Tuning a minibinder against a cyanobacterial methyltransferase domain

Target, a methyltransferase type 11 domain-containing protein from Cyanobacteriota: MLPCAKTFIAGDFTVLVPQPIGTQQKSFNIILASFSLHYLKLKQKYELMGQLLQLLNSDGVPIFIDIIRQEAEDRTTYIDRYLKNIRQDWTVHTPQEVLSIETHITSSDFPETQKTLQQMALQHGFSWSECLYQDSLEFWQLLCFYK

Starting minibinder, 94 residues: MRRRATKREKIEAAVEMMERLERNPFPEEPPRRRRRYRRPSEREAIEGALRFARRVLELGDGPRAFVLIPGGEILAGTAEELEEELERRLRRLR

Predicted structure:
């Protein structure tokens, strides 16, 4: 039995986001996406953002926390800056572990700029956004979008 | 007296969570060198989400939340349900 109006759901977002929209109450007070969207490419992010924003009720607050490139950085520059920074902290890893981590990041991270994500939100009907927190080395931000 | 949390209060809870993650997400672990930025591990992300859920509970009556954690997994439910599940996952990781 679908746990009859079961309020808790866990699972892969690519499966569950389309299903909850069609089969469950679409009224959430909070969406928190924490370091979870950066492996998607631009078009996938655009589509998912729209789906997530439609899950909010009128009082809901969308909070997106993820890696964000500086406006002047392309992807390659961001990734190089990030890898240089973290290599200083990975002194206890073997060279093979470091290579594996670097390969994953290089192949799987697609940071956007703040401006690009703001434009996505505008295209989905939000009127503005703001960055409410940024890490001291400018690798990631907390963004909130407003209607 | 505790009422429904406002949008601003919910945002402040998330900002507080991120400030703690940047500074010292695991206080019982030895400090790393300078604590340079790195992406949260699965354990760090689950602990951050748990702190977020607990702060939301302190701010208002169990609002429904939709949390997307690293790896692309959704957790959706009340803050109480999220707290329970996140505690369970954290125990499994230890």

In the starting model, the binder's first helix lies across a largely hydrophobic target sheet that includes Ile30, Leu32, Ile63 and Tyr133. The binder's first strand pairs with the target backbone from Ile30 to Ser34, and a long loop reaches target Tyr82. All structures and binding effects here are computed rather than measured.

Each design mutates the baseline, meaning the best sequence so far.

1. Suppose A14N is introduced into the binder. What happens to binding? Prediction: It probably weakens. Ala14, in the first helix, rests against target Ile63. Asparagine keeps that contact, but its polar amide likely suits the greasy surface poorly. Farther along the helix, Glu19 loses touch with target Tyr133.

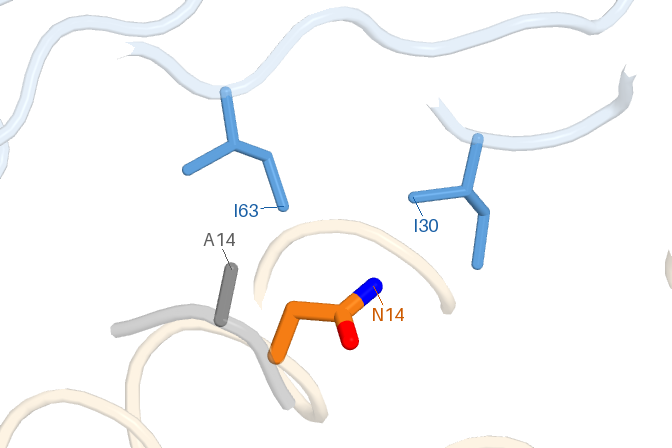
A14N near target Ile30 and Ile63, with the old binder overlaid on the new pose, the old side chain gray, the new one orange and target residues blue. Here and below, any dashes link polar atoms that lie close in one sampled model; only those that persist from model to model count as bonds in the text.

2. How does binding shift, if at all, with L68E? Prediction: It shifts downward. Leu68, in the first strand, contacts target Phe13, Ala33, Ser36 and Leu37. Glutamate hydrogen-bonds to Ser36 but gives up Ala33, Leu37 and a backbone bond to target Ser34. The polar contact apparently cannot repay the lost packing and pairing.

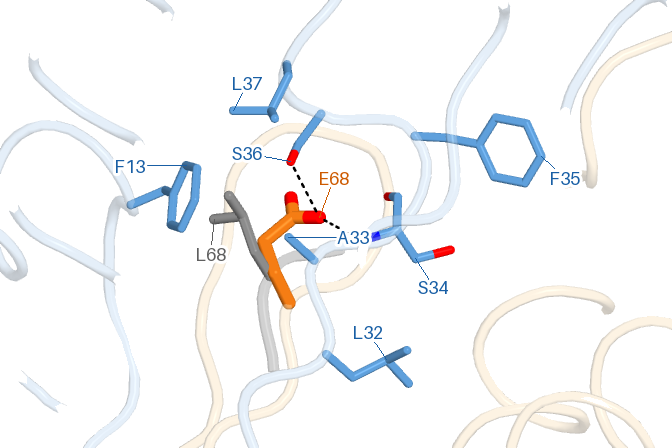
L68E beside target Phe13 and the stretch from Leu32 to Leu37.

3. Does M18A outperform the baseline? Prediction: Yes, it does. Met18, in the first helix, touches target Phe35, Ile65, Tyr133 and Trp140. Alanine keeps only the last two, but binder Leu21 now reaches Trp140, and binder Glu22 settles against target Ser136. A smaller side chain may let the helix seat more comfortably. M18A joins the baseline.

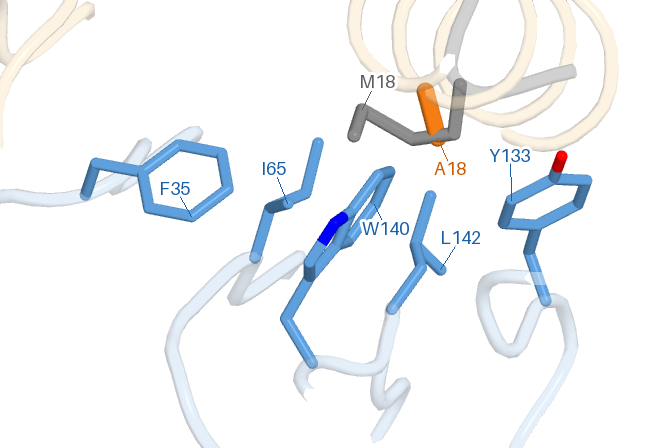
M18A among target Phe35, Ile65, Tyr133 and Trp140.

4. Is binding lost with A18R? Prediction: Yes, it declines. Arginine touches target Tyr133 and Trp140, just as alanine does, while binder Glu22 loses packing and a hydrogen bond with target Ser136. Together with the methionine result, this suggests that position 18 has little use for a long side chain.

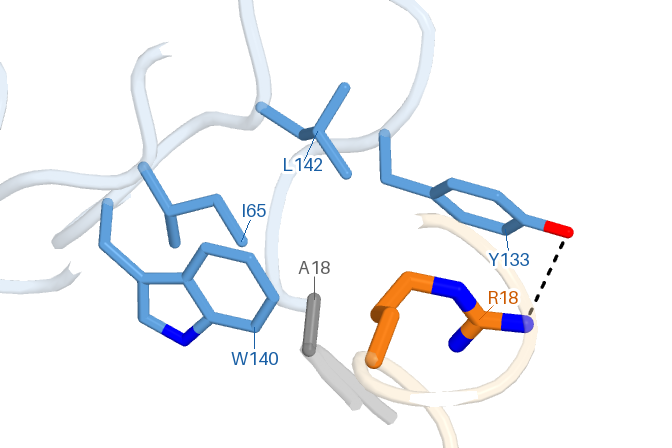
A18R with target Ile65, Tyr133, Trp140 and Leu142.

5. What does E22F/P63S do to binding? Prediction: It leaves binding about unchanged. In the first helix, Glu22 hydrogen-bonds to target Tyr133 and Ser136, whereas phenylalanine lies against target Phe35 and Trp140. Aromatic packing may offset the lost bonds. Loop position 63 touches target Asn29 as either residue. Neither mutation is kept.

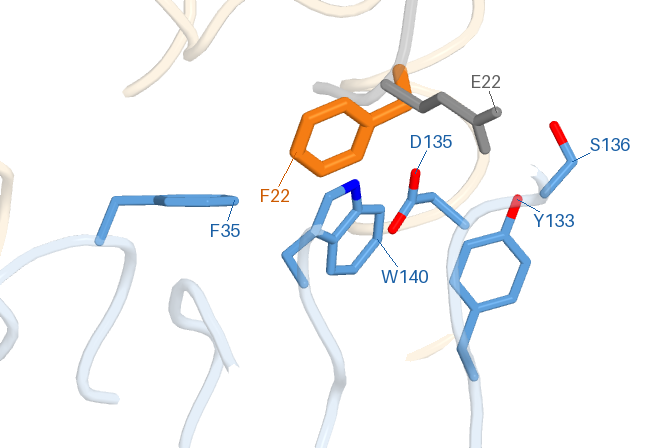
E22F with target Phe35, Tyr133, Ser136 and Trp140.

6. Is P27V/R39L affinity-enhancing, affinity-reducing or neutral? Prediction: Neutral. Neither loop position holds a steady target contact in the baseline, and Val27 gains none. Leu39 finds target Ile67, Tyr82, Phe139 and Trp140. The contacts do not explain why this added hydrophobic packing brings no benefit, and the baseline stays.

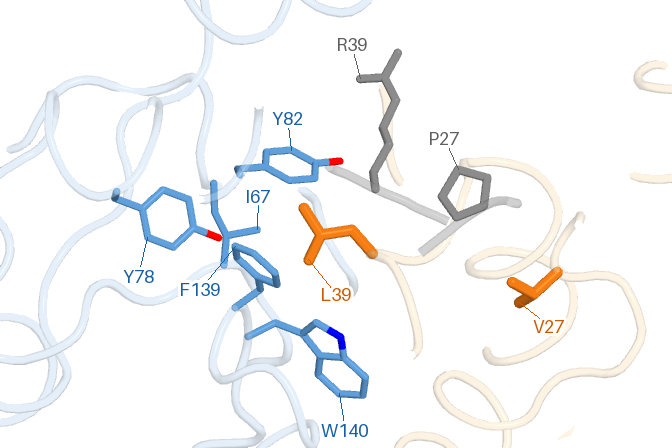
P27V/R39L with target Ile67, Tyr82, Phe139 and Trp140, the old binder overlaid on the new pose.

7. Suppose the binder carries R4D/P25L. What happens to binding? Prediction: Probably very little. Arg4, near the binder's N-terminus, only grazes target Asn29, while aspartate hydrogen-bonds to it. Loop position 25 has no lasting contact before or after. The new bond may be worth little in competition with water, and the pair is dropped.

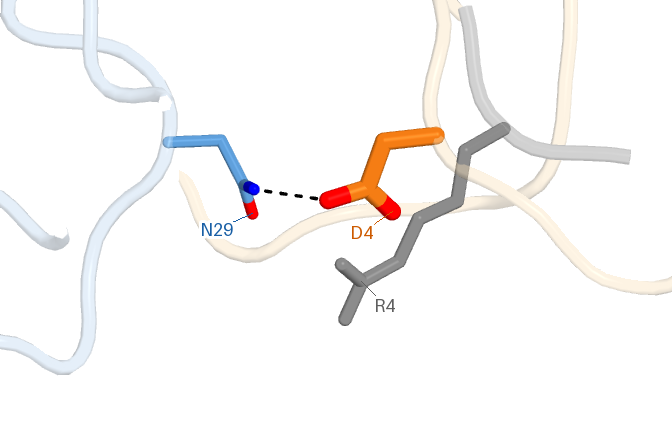
R4D beside target Asn29.

8. Which way, if any, does binding move with A14T/M17Q? Prediction: It moves down. In the first helix, Thr14 adds target Ile65 and Leu142 to alanine's contact with Ile63. Met17 rests on target Leu32 and Ile65, but glutamine merely brushes Leu32 and Ser34. Both mutations bring polar groups to a hydrophobic surface, so either could be responsible.

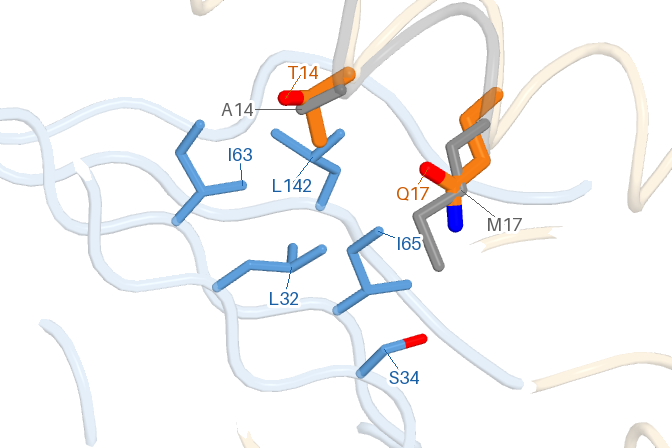
A14T/M17Q with target Leu32, Ser34, Ile63, Ile65 and Leu142.

9. Does R4K bind better than the baseline? Prediction: No, the two are on par. Lysine trades arginine's faint contact with target Asn29 for a salt bridge to target Asp59. As in design 7, a new polar interaction here seems to count for little. Arg4 stays.

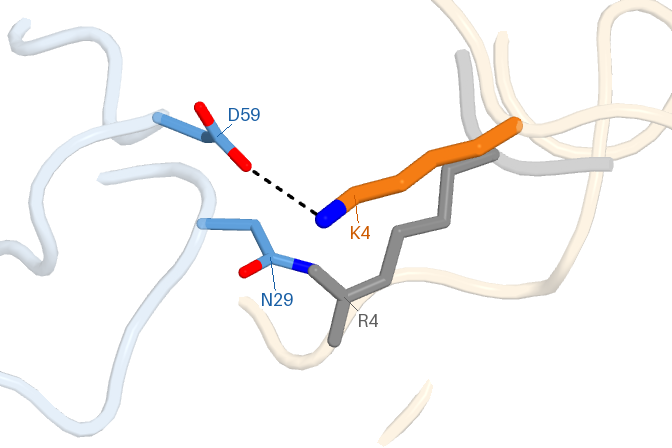
R4K with target Asn29 and Asp59.

10. Is binding lost with R64E/V67L? Prediction: No, there is a large gain. In the loop before the first strand, Arg64 lies against target Phe28 and bonds to the backbones of Thr7 and Asn29; glutamate simply hydrogen-bonds to Asn29. In the strand, Val67 scarcely reaches target Leu32, whereas leucine contacts target Phe28 and Ile31 and pairs backbones with Ile30 and Leu32. Binder Phe66 holds that pairing in the starting model, so the strand appears to slip by one residue. This design alone cannot divide the credit, and both mutations join the baseline.

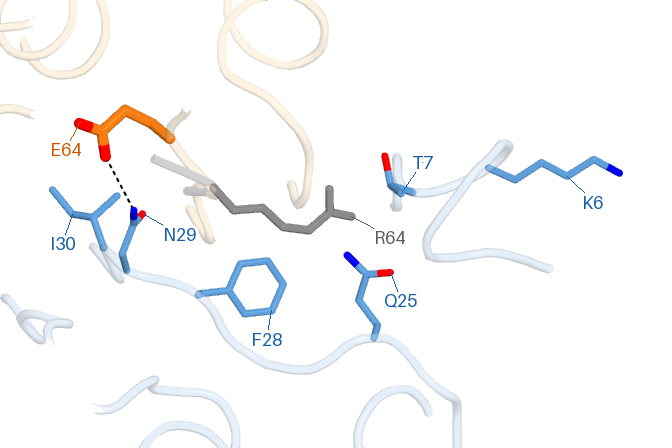
R64E with target Thr7, Phe28, Asn29 and Ile30.

11. What effect does I74P/E81R have? Prediction: Binding stays about the same. Loop residue Ile74 touches target Gly11, Phe13, Leu16 and Val17, with a backbone bond to Gly11. Proline, which has no backbone NH, keeps only Leu16. In the third helix, Arg81 loses glutamate's contact with target Phe8. The pose shifts, and new contacts elsewhere may compensate. The baseline is unchanged.

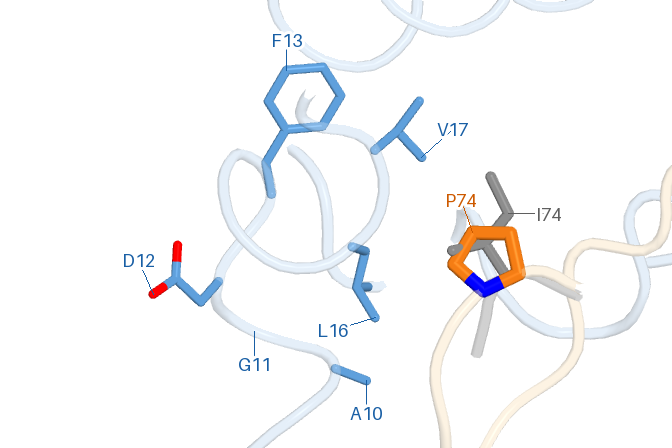
I74P with target Gly11, Phe13, Leu16 and Val17.

12. Does Y37N/L68E count as affinity-enhancing, affinity-reducing or neutral? Prediction: Strongly affinity-reducing. Tyr37, in the long loop, nestles among target Tyr82, Asp135, Leu137, Phe139 and Trp140, hydrogen-bonding to the last. Asparagine retains only Leu137. Position 68 touches target Leu32 either way, but now puts a charge against it. Losing the ring plausibly hurts, though L68E is also unfavorable alone in the earlier strand arrangement.

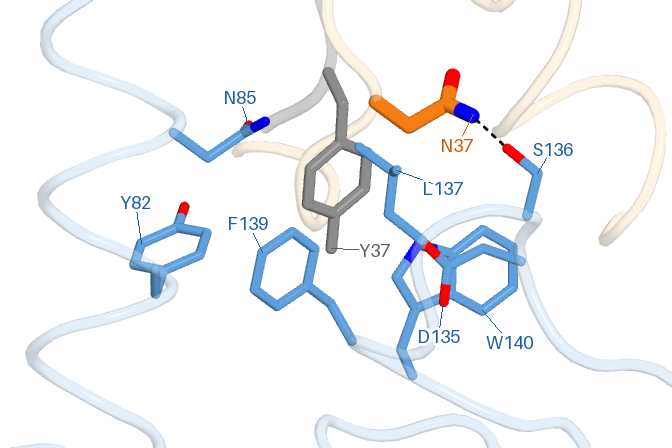
Y37N with target Tyr82, Asp135, Leu137, Phe139 and Trp140.

13. Suppose R34P goes into the binder. How does binding respond? Prediction: It likely weakens. Neither residue at this loop position holds on to the target, so local contacts offer no explanation. Proline may restrict the loop's shape, and elsewhere binder Ala65 loses backbone bonds to target Asn29 and Ile30.

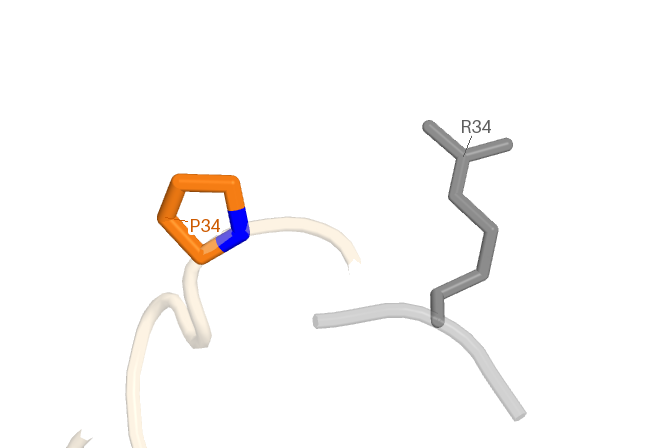
R34P with the old binder overlaid on the new pose and no target residue near enough to draw.

14. How does binding shift, if at all, with F52K/G72V? Prediction: It falls sharply. Phe52, in the second helix, covers target Ile30, Leu32 and Ile63, whereas lysine bonds to the target backbone at Ser34 and Phe35. Loop residue Gly72 makes backbone bonds to target Phe13 and Ser36, while valine only skims Phe8 and Ile9. The binder adopts a different pose. Lost hydrophobic packing, a crowded turn or both could be the cause.

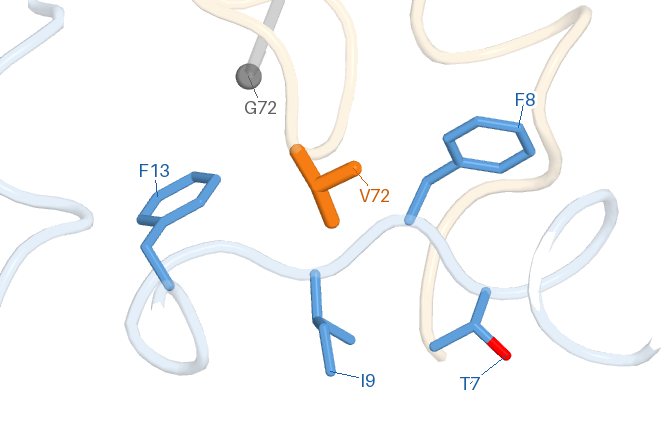
G72V with target Thr7, Phe8, Ile9 and Phe13, the old binder overlaid on the new pose.

15. Does E64R outperform the baseline? Prediction: No, it underperforms. This restores arginine while keeping Leu67. In place of glutamate's hydrogen bond to target Asn29, arginine touches target Ala5 and Phe28 and bonds to Gln24 and the backbones of Thr7, Asn29 and Ile30. Glu64 therefore contributes to the predicted gain when Leu67 is present, though its sparser contacts do not show why.

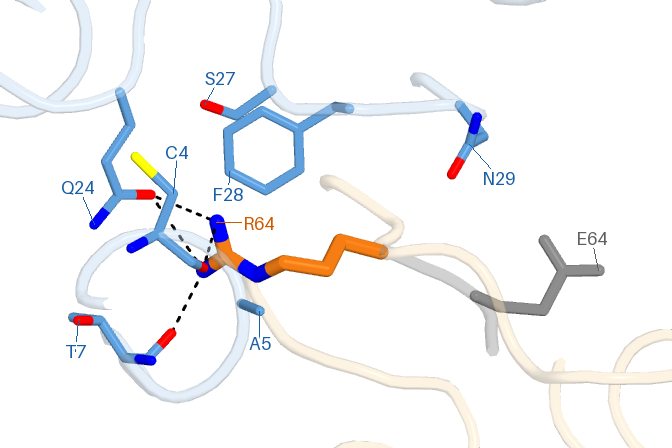
E64R with target Ala5, Thr7, Gln24, Phe28 and Asn29.

16. Does R38D/A65E cost any binding? Prediction: No, binding improves. Loop position 38 only grazes target Tyr82 as either residue. Glu65, just before the first strand, keeps alanine's contact with target Phe28 and exchanges backbone bonds to Asn29 and Ile30 for a salt bridge with target Lys26. That charge pair is a plausible cause, but neither mutation is tested alone. Both join the baseline.

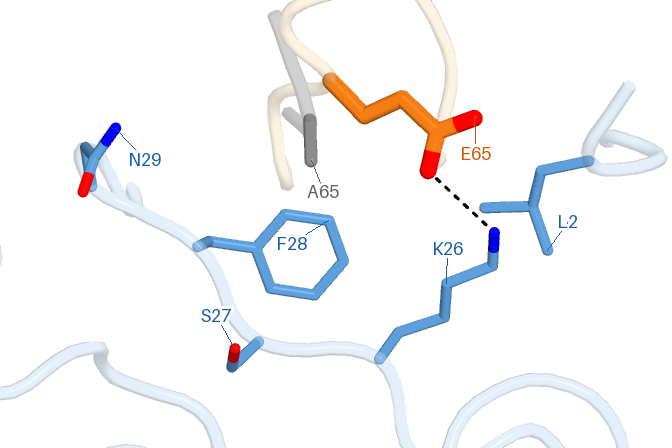
A65E with target Lys26, Phe28 and Asn29.

17. What does E19R do to binding? Prediction: It makes little difference. Both side chains at this first-helix position lean on target Tyr133, which suggests that the contact is indifferent to charge. Glu19 stays.

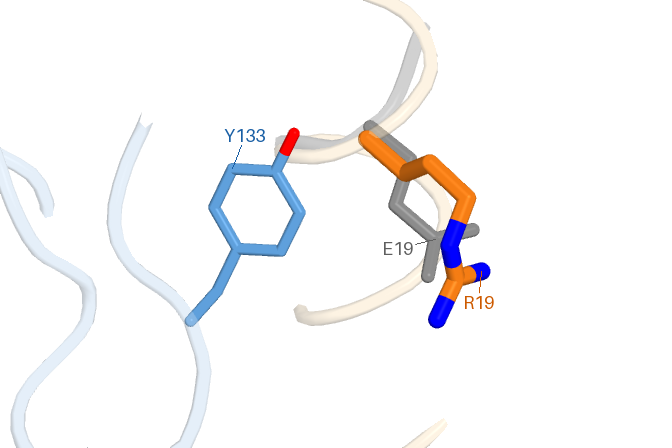
E19R beside target Tyr133.

The best overall is design 16, carrying M18A/R38D/R64E/A65E/V67L. It is predicted to bind far better than the start, with a confidently modelled interface.

Final sequence: MRRRATKREKIEAAVEMAERLERNPFPEEPPRRRRRYDRPSEREAIEGALRFARRVLELGDGPEEFLLIPGGEILAGTAEELEEELERRLRRLR

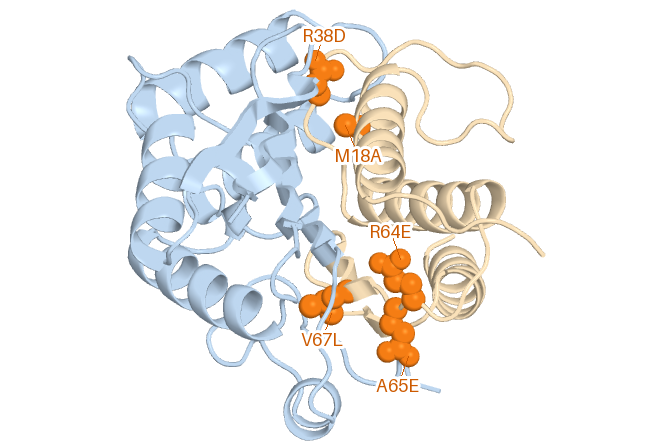
The final complex, with the target pale blue, the binder pale orange and side chains that differ from the start as orange spheres.

What does this target want from a binder? The predictions favor nonpolar side chains over its sheet: small Ala14 and Ala18 facing target Ile63 and Tyr133 respectively, Met17 on target Ile65, and Phe52 on target Leu32. Binder Glu22 adds hydrogen bonds to target Tyr133 and Ser136, although a design with phenylalanine there fares similarly.

Along the sheet's edge, they favor a hydrophobic strand, with binder Leu67 and Ile69 pairing with the target backbone from Ile30 to Ser34, followed by a glycine turn. Just before that strand, the preferred design is acidic, with Glu64 meeting target Asn29 and Glu65 meeting target Lys26.

The models argue against asparagine at binder position 14, long side chains at 18, proline at 34, arginine at 64 and glutamate at 68. They also disfavor designs that replace Met17, Tyr37, Phe52 or Gly72, though that evidence comes from paired mutations, and Tyr37 is not among the final contacts. Extra contacts alone are a poor guide: designs that add them at positions 4 and 39 bring no predicted gain.